Scientist: The target is a trafficking protein particle complex subunit from Nosema: MEEIDSTFFCYLLCGLIGTIKDNDPEEEMIKIGYLIGRTLVEKLEFKRELDLNALLYKITYNLLEKFYSSLRKLEASRDQPNVYHIIEYSPLYSGHISNKNNFCGDSVTCGVIKYGLKASGFDCEVTGYPSPTEKYKESVVYEIIIK

The starting binder is a 94-residue minibinder: MDELLEIFEKNKNNIAAYKIILALKKVLEEAEENDDNAEELKLFAYVFARAAFEYIYSKDPELADIFIEILKEEFGDDYKELVDSLEEVKKELQ

Backbone model:
Amino acid sequence: MEEIDSTFFCYLLCGLIGTIKDNDPEEEMIKIGYLIGRTLVEKLEFKRELDLNALLYKITYNLLEKFYSSLRKLEASRDQPNVYHIIEYSPLYSGHISNKNNFCGDSVTCGVIKYGLKASGFDCEVTGYPSPTEKYKESVVYEIIIK
Amino acid sequence: MDELLEIFEKNKNNIAAYKIILALKKVLEEAEENDDNAEELKLFAYVFARAAFEYIYSKDPELADIFIEILKEEFGDDYKELVDSLEEVKKELQ
């Protein structure tokens, strides 16, 4: 299943990237991910959640899992109470799609997270950062800043 | 001279739309051949098709019309529900 999902995901992302003007590919991929998030929320009947921690849990372990299956961990920032991190240890094909800073699938995932929060009334900024480790060389951290 | 540039850009965009639709077709053909993952593959195809259409429409409604036309040509009657859903999305966006 993951091998099959990975191949189709890459085909679709490559096609979507081809519709983007060269100027701001990261921001355009976030917009596409936001639209993906809206469609997922609608199709899965993802219910509104008033508690932020419960919402972030559902986004991390339910919503994103339906987008594509992956090993993930939700963490709250100790230093900044409005900041959270979702660690994605093996993101699907982010290394196969693009230079990691410009066209990678983590910008799409950022958009999905952003809509998942917006659907329950939380405005945020979501940014993906490469965070490789020896075990997880393609690991990404999605930093979520609640406004 | 700007006319030539516009023709080249329009051809690039049509090719990108065509590639997305061929990828969606492959996903849906795999869903019919692989019962274990069929529901998830159909969800992927629908979610991506709708997001792609809405994104394209926000930037270039003419290209969005071309996207639907290519989708109809490639899918014929096989995936009419997907085509119909995108036509409904188009009405909502107008």

Where do they meet?

Colleague: On a mostly helical target surface, where Phe8, Leu12, Leu16 and Ile36 are hydrophobic and Glu28, Arg38 and Glu42 are charged. The binder's first two helices lie against it. Every structure and binding outcome here is computed, not measured.

Scientist: Should the mutation I15R be avoided?

Colleague: Not necessarily; it's predicted to be neutral. Neither isoleucine nor arginine at this first-helix position keeps steady contact with the target. The starting sequence remains the best design so far.

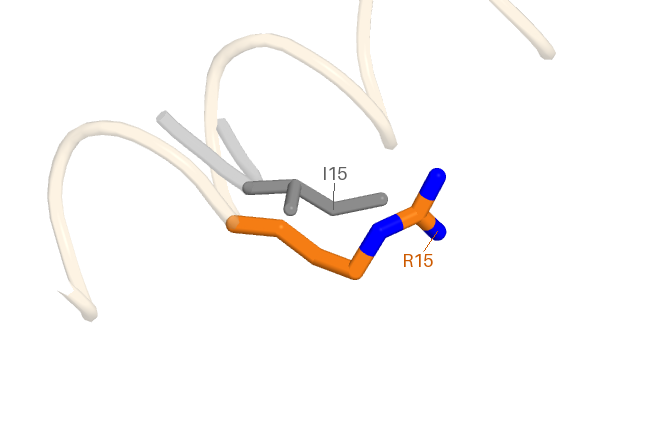
I15R, with no target residue close enough to draw; close-ups show the old side chain gray, the new one orange and target residues blue. In every panel, a dashed line is a polar contact in that particular model; the discussion ignores those that don't recur across predictions.

Scientist: Characterise the effect of E54L on binding.

Colleague: Unfavourable: predicted binding suffers. Glu54, on the binder's second helix, rests against target Leu35 and forms a salt bridge with target Arg38. Leucine keeps only the Leu35 contact, so losing the charge pair is the likely cost.

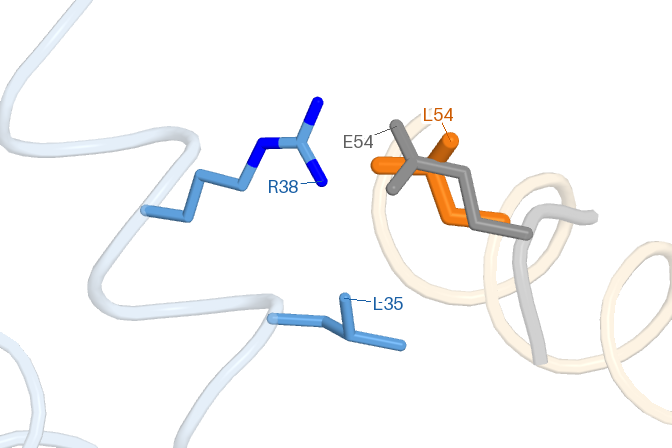
E54L beside target Leu35 and Arg38.

Scientist: Are L41Y and E54R together expected to enhance or reduce affinity?

Colleague: They're expected to reduce it. Binder Leu41 only grazes target Asp5, while tyrosine there reaches target Ile4. But binder Arg54 puts positive charge beside target Arg38. Repulsion is plausible, even though binder Glu92 now pairs with Arg38; neither mutation is isolated here.

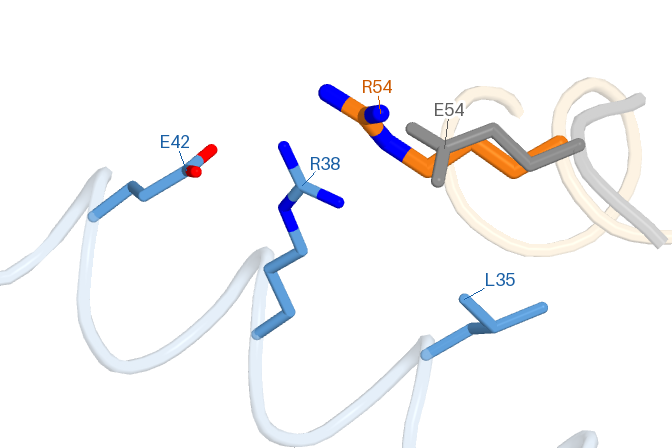
E54R near target Leu35, Arg38 and Glu42.

Scientist: Imagine a candidate differing from the best design so far only by V27I. How would its affinity compare?

Colleague: Its predicted affinity is higher. Val27, on the binder's first helix, touches target Phe8. Isoleucine, one carbon larger, also reaches target Leu12, probably covering more hydrophobic surface. This becomes the best design so far, and Ile27 carries forward.

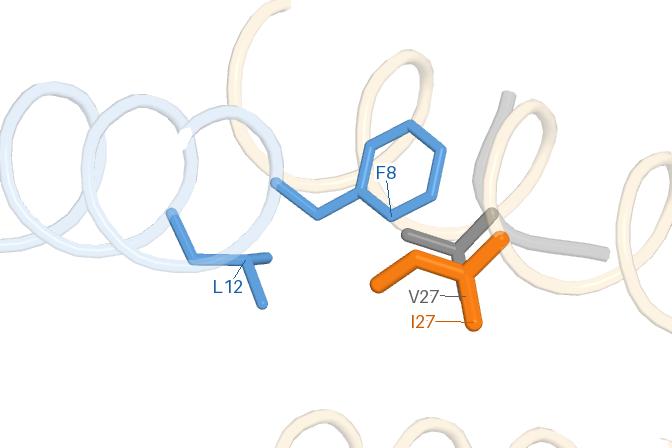
V27I with target Phe8 and Leu12.

Scientist: Briefly: K59A and binding?

Colleague: No appreciable effect is predicted, so it isn't kept. Binder Lys59 bridges to target Asp22 and Glu28, but also sits near the positive target Lys31. Alanine gives up both attraction and repulsion, which may roughly cancel.

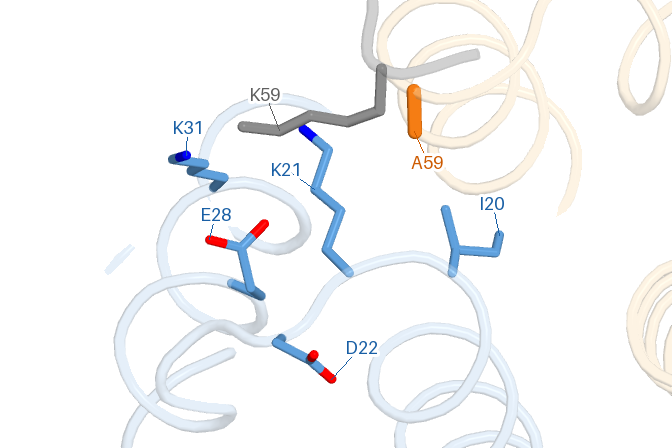
K59A near target Asp22, Glu28 and Lys31.

Scientist: Hypothetically, would F44A make binding worse or better?

Colleague: Worse, in the predictions. Phe44, on the binder's second helix, nestles among target Ile4, Phe9, Leu12 and Phe67. Alanine reaches only Phe9, presumably leaving that hydrophobic cluster poorly filled.

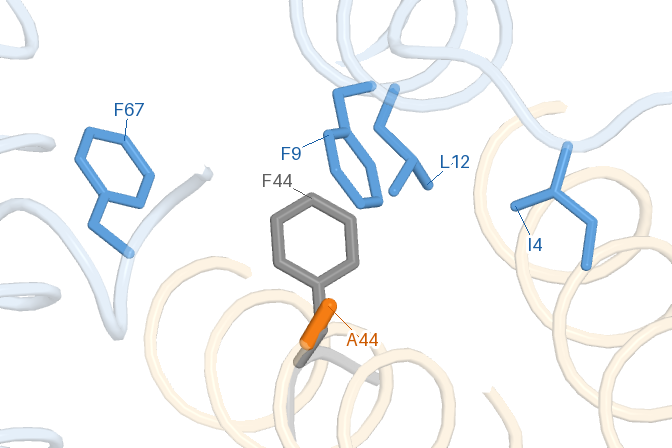
F44A among target Ile4, Phe9, Leu12 and Phe67.

Scientist: Should E40R be avoided?

Colleague: Not necessarily; computed binding is about the same. Binder Glu40 pairs with target Lys66, whereas arginine merely brushes that stretch. The salt bridge seems dispensable, but the best design so far stands.

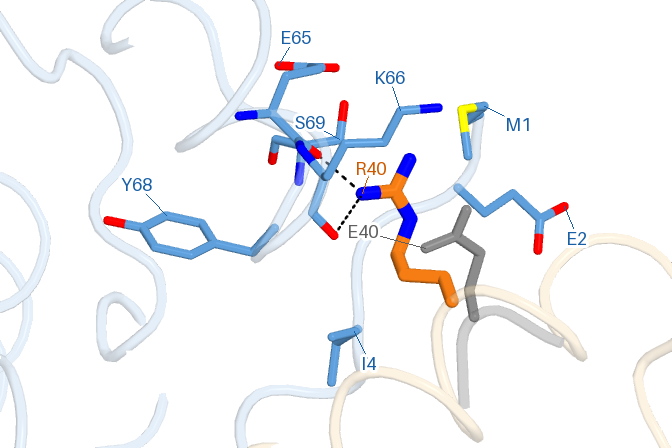
E40R near target Glu65 and Lys66.

Scientist: How would you characterise L43Y with E54D?

Colleague: Very unfavourable: predicted binding suffers badly. Tyrosine at binder position 43 keeps leucine's contact with target Lys43 and adds target Leu40. The shorter Asp54 still meets target Leu35 and Arg38. Elsewhere, binder Val47 loses target Ile36 and binder Tyr55 stops packing against target Glu28. These contacts don't readily explain so large a drop, or say which mutation causes it.

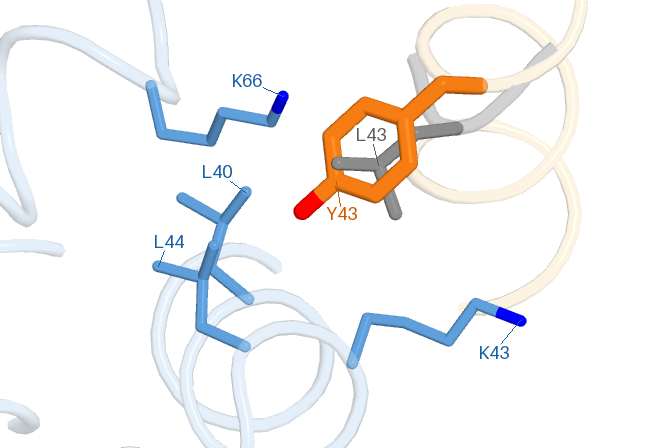
L43Y beside target Leu40 and Lys43.

Scientist: Is A52L expected to be affinity-enhancing or affinity-reducing?

Colleague: Expected to be neither, and it isn't adopted. Ala52, on the binder's second helix, hardly reaches target Leu16; leucine meets both Leu13 and Leu16. However, the binder shifts, and its first helix trades contacts with target Tyr11, Gly15 and Gly18 for others. That rearrangement may offset the added packing.

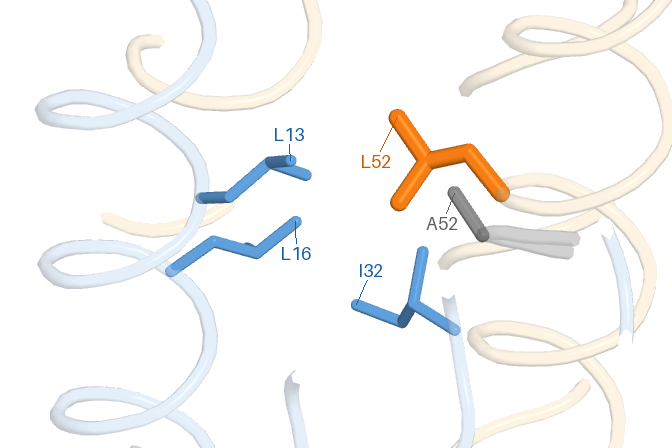
A52L with target Leu13 and Leu16.

Scientist: Suppose only I20F is changed. How does affinity compare?

Colleague: It's modelled as lower. Binder Ile20 lies against target Gly15 and Leu16, where glycine's lack of a side chain allows a close approach. Phenylalanine meets target Leu12 instead, and binder Leu24 loses its own contact there. The ring probably fits this spot poorly.

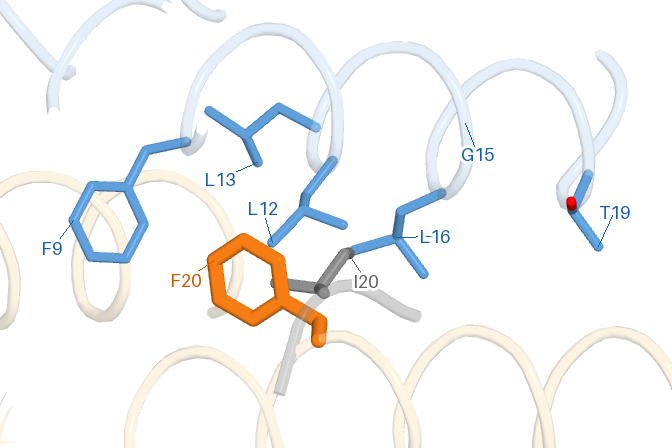
I20F near target Leu12, Gly15 and Leu16.

Scientist: Briefly: E30R plus Y55F?

Colleague: The pair impairs predicted binding. Binder residue 30 touches target Phe8 either way. Binder Tyr55 lies against target Ile20, Glu28 and Ile32, and hydrogen-bonds to Glu28. Phenylalanine keeps the packing and adds target Leu35, but has no hydroxyl for that bond. This could be the cost, though E30R may contribute.

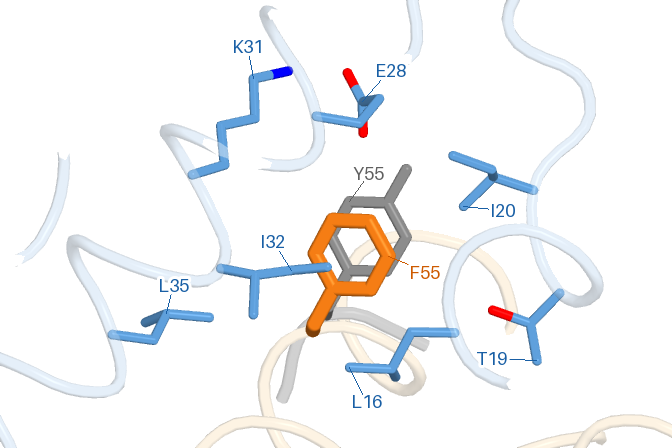
Y55F among target Ile20, Glu28, Ile32 and Leu35.

Scientist: Would R50Y with Y55H make binding worse or better?

Colleague: Worse, as modelled. Tyrosine at binder position 50 keeps arginine's contact with target Thr39 and removes a like charge near target Arg38, but loses the salt bridge to target Glu42. The smaller His55 loses target Ile20 and the hydrogen bond to Glu28. Either mutation could be responsible.

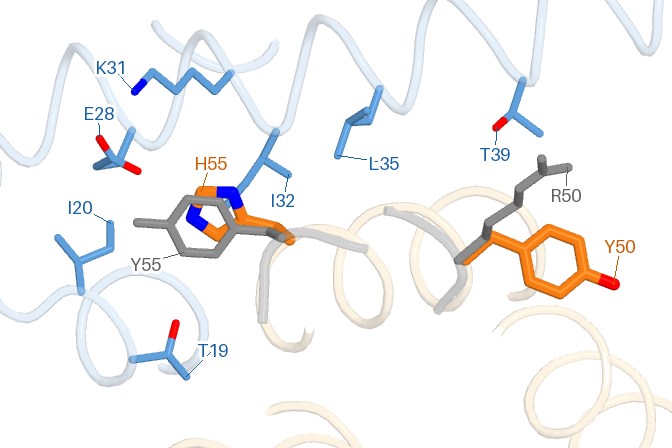
Y55H and R50Y near target Ile20, Glu28, Ile32 and Thr39.

Scientist: Should F44Y be avoided?

Colleague: Not necessarily; it's predicted to be neutral, so Phe44 stays. Tyrosine keeps target Ile4 and Leu12, and exchanges Phe9 and Phe67 for Met1. Compared with alanine, this suggests that a large ring matters more than its exact partners.

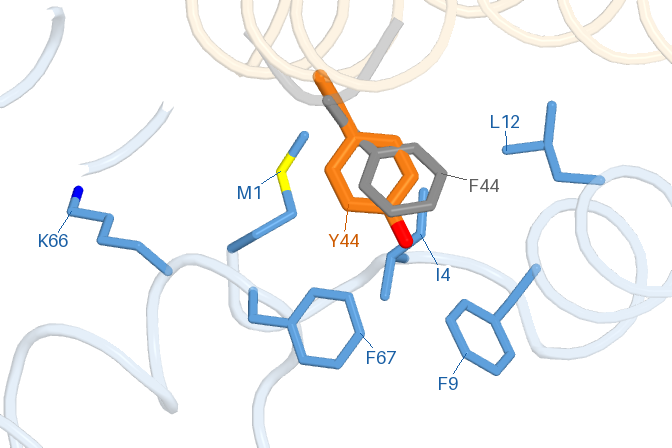
F44Y among target Met1, Ile4, Phe9, Leu12 and Phe67.

Scientist: Characterise F44K combined with Y55E.

Colleague: Strongly unfavourable: predicted binding falls sharply. The binder can't be placed reliably, so there are no new contacts to read. Both mutations put charges where rings met hydrophobic surface, and binder Glu55 could repel target Glu28, but those are inferences.

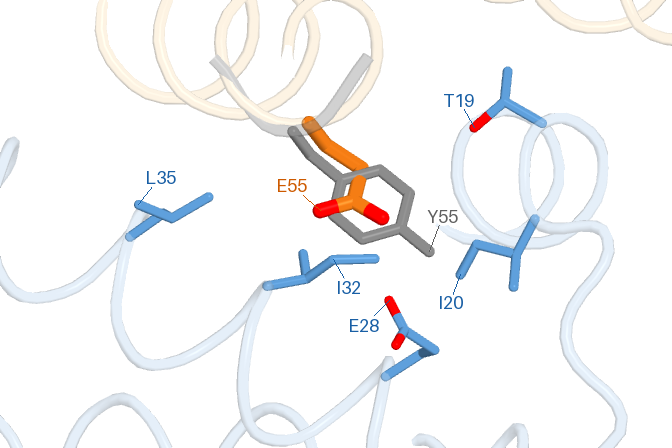
Y55E with target Ile20, Glu28 and Ile32.

Scientist: Is A23V expected to enhance or reduce affinity?

Colleague: It's expected to do neither, and isn't kept. Ala23, on the binder's first helix, touches target Tyr11 and Leu12, and valine adds Phe8. Meanwhile binder Ile27 loses target Leu12 and binder Phe48 loses target Ile36, so the extra bulk may just redistribute packing.

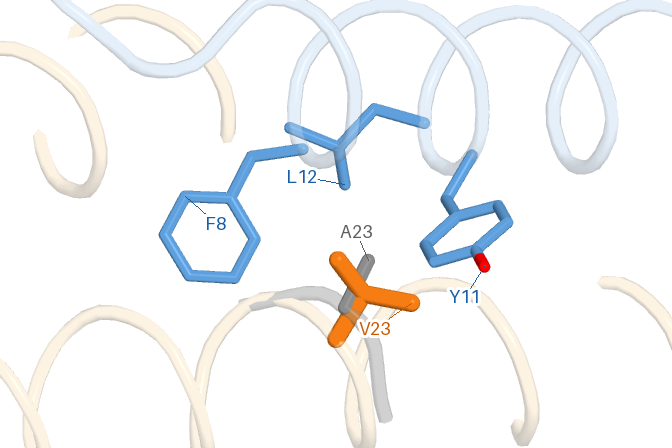
A23V with target Phe8, Tyr11 and Leu12.

Scientist: Imagine L24F as the only difference. How would affinity compare?

Colleague: Predicted affinity is lower. Both side chains touch target Leu12, so the ring gains no partner. Binder Ala16 and Ile56 lose target Gly18 and Thr19 respectively, suggesting that the bulk disturbs the binder's seating.

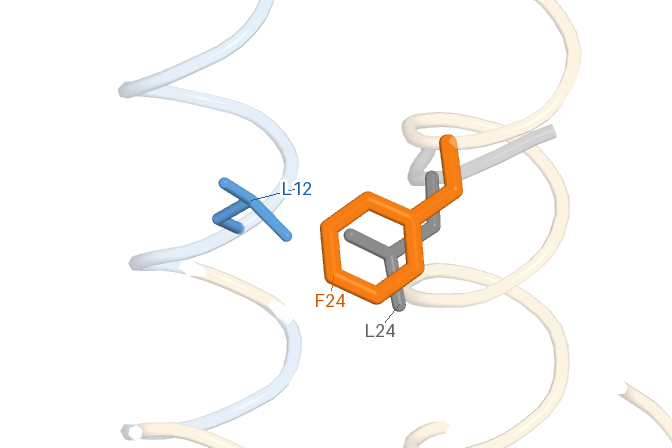
L24F beside target Leu12.

Scientist: Briefly: A23G plus K59N?

Colleague: The pair improves predicted binding. Binder Gly23 gives up target Tyr11 and only skims Leu12, while binder Asn59 sheds lysine's salt bridges and its proximity to target Lys31. Binder Lys19, Lys26 and Asp60 gain target Gly15, Phe8 and Lys21 respectively, though other contacts go, including binder Ile27 with target Leu12. The contacts don't clearly explain the gain, and neither mutation can be credited alone. Both carry forward in the new best design so far.

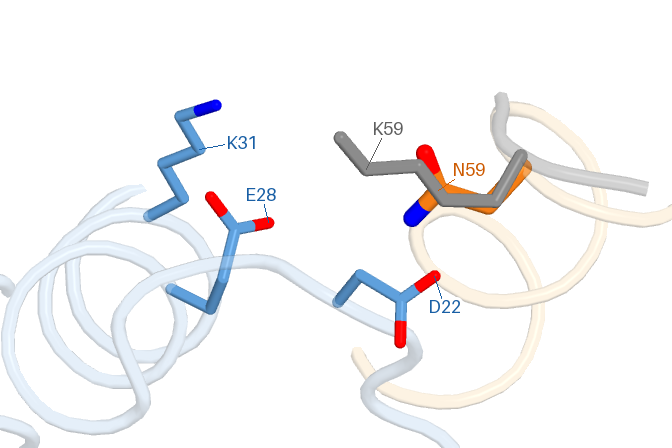
K59N near target Asp22, Glu28 and Lys31.

Scientist: Hypothetically, would Y55T make binding worse or better?

Colleague: Much worse, by prediction. Threonine touches target Leu16 and Ile32, but loses Ile20 and Glu28, including the hydrogen bond. It has a hydroxyl, but apparently lacks the reach. This single mutation shows how much the modelled interface depends on binder Tyr55.

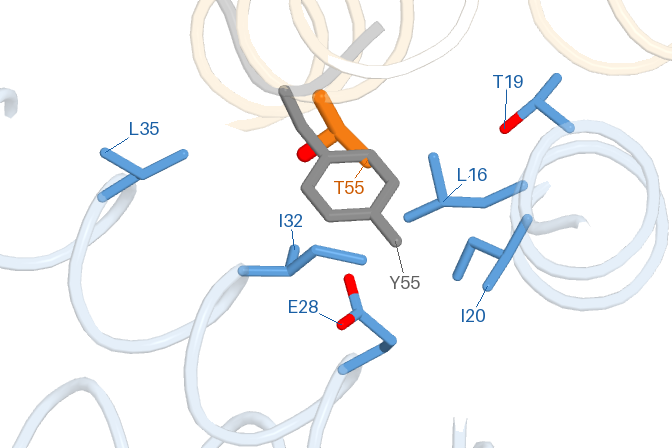
Y55T among target Leu16, Ile20, Glu28 and Ile32.

Scientist: Which design is best overall?

Colleague: The one with A23G, V27I and K59N, which has a confidently modelled interface and is predicted to bind better than the start: MDELLEIFEKNKNNIAAYKIILGLKKILEEAEENDDNAEELKLFAYVFARAAFEYIYSNDPELADIFIEILKEEFGDDYKELVDSLEEVKKELQ

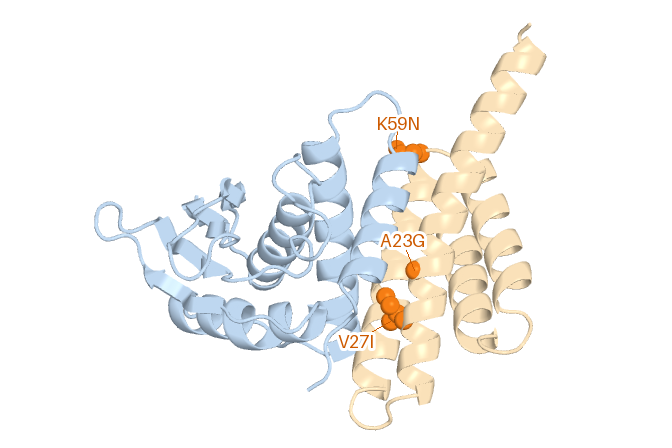
The final complex, with the target pale blue, the binder pale orange and side chains that differ from the start as orange spheres.

Scientist: What does this target want from a binder?

Colleague: The predictions favour a large aromatic ring at binder position 44, against target Ile4 and Leu12, and tyrosine at 55, covering target Ile20 and Ile32 while bonding to Glu28. Glutamate at binder position 54 suits target Arg38. Arginine at 50 pairs with target Glu42, though its contribution isn't isolated.

On the binder's first helix, they favour aliphatic side chains: isoleucine at 20 and 27 and leucine at 24, along target Phe8, Leu12, Gly15 and Leu16. Gly23 and Asn59 are favoured as a pair, and salt bridges from binder positions 40 and 59 appear optional.

They argue against phenylalanine at binder positions 20 and 24, small side chains at 44 or 55, charges at both of those together, and giving up the acid at 54.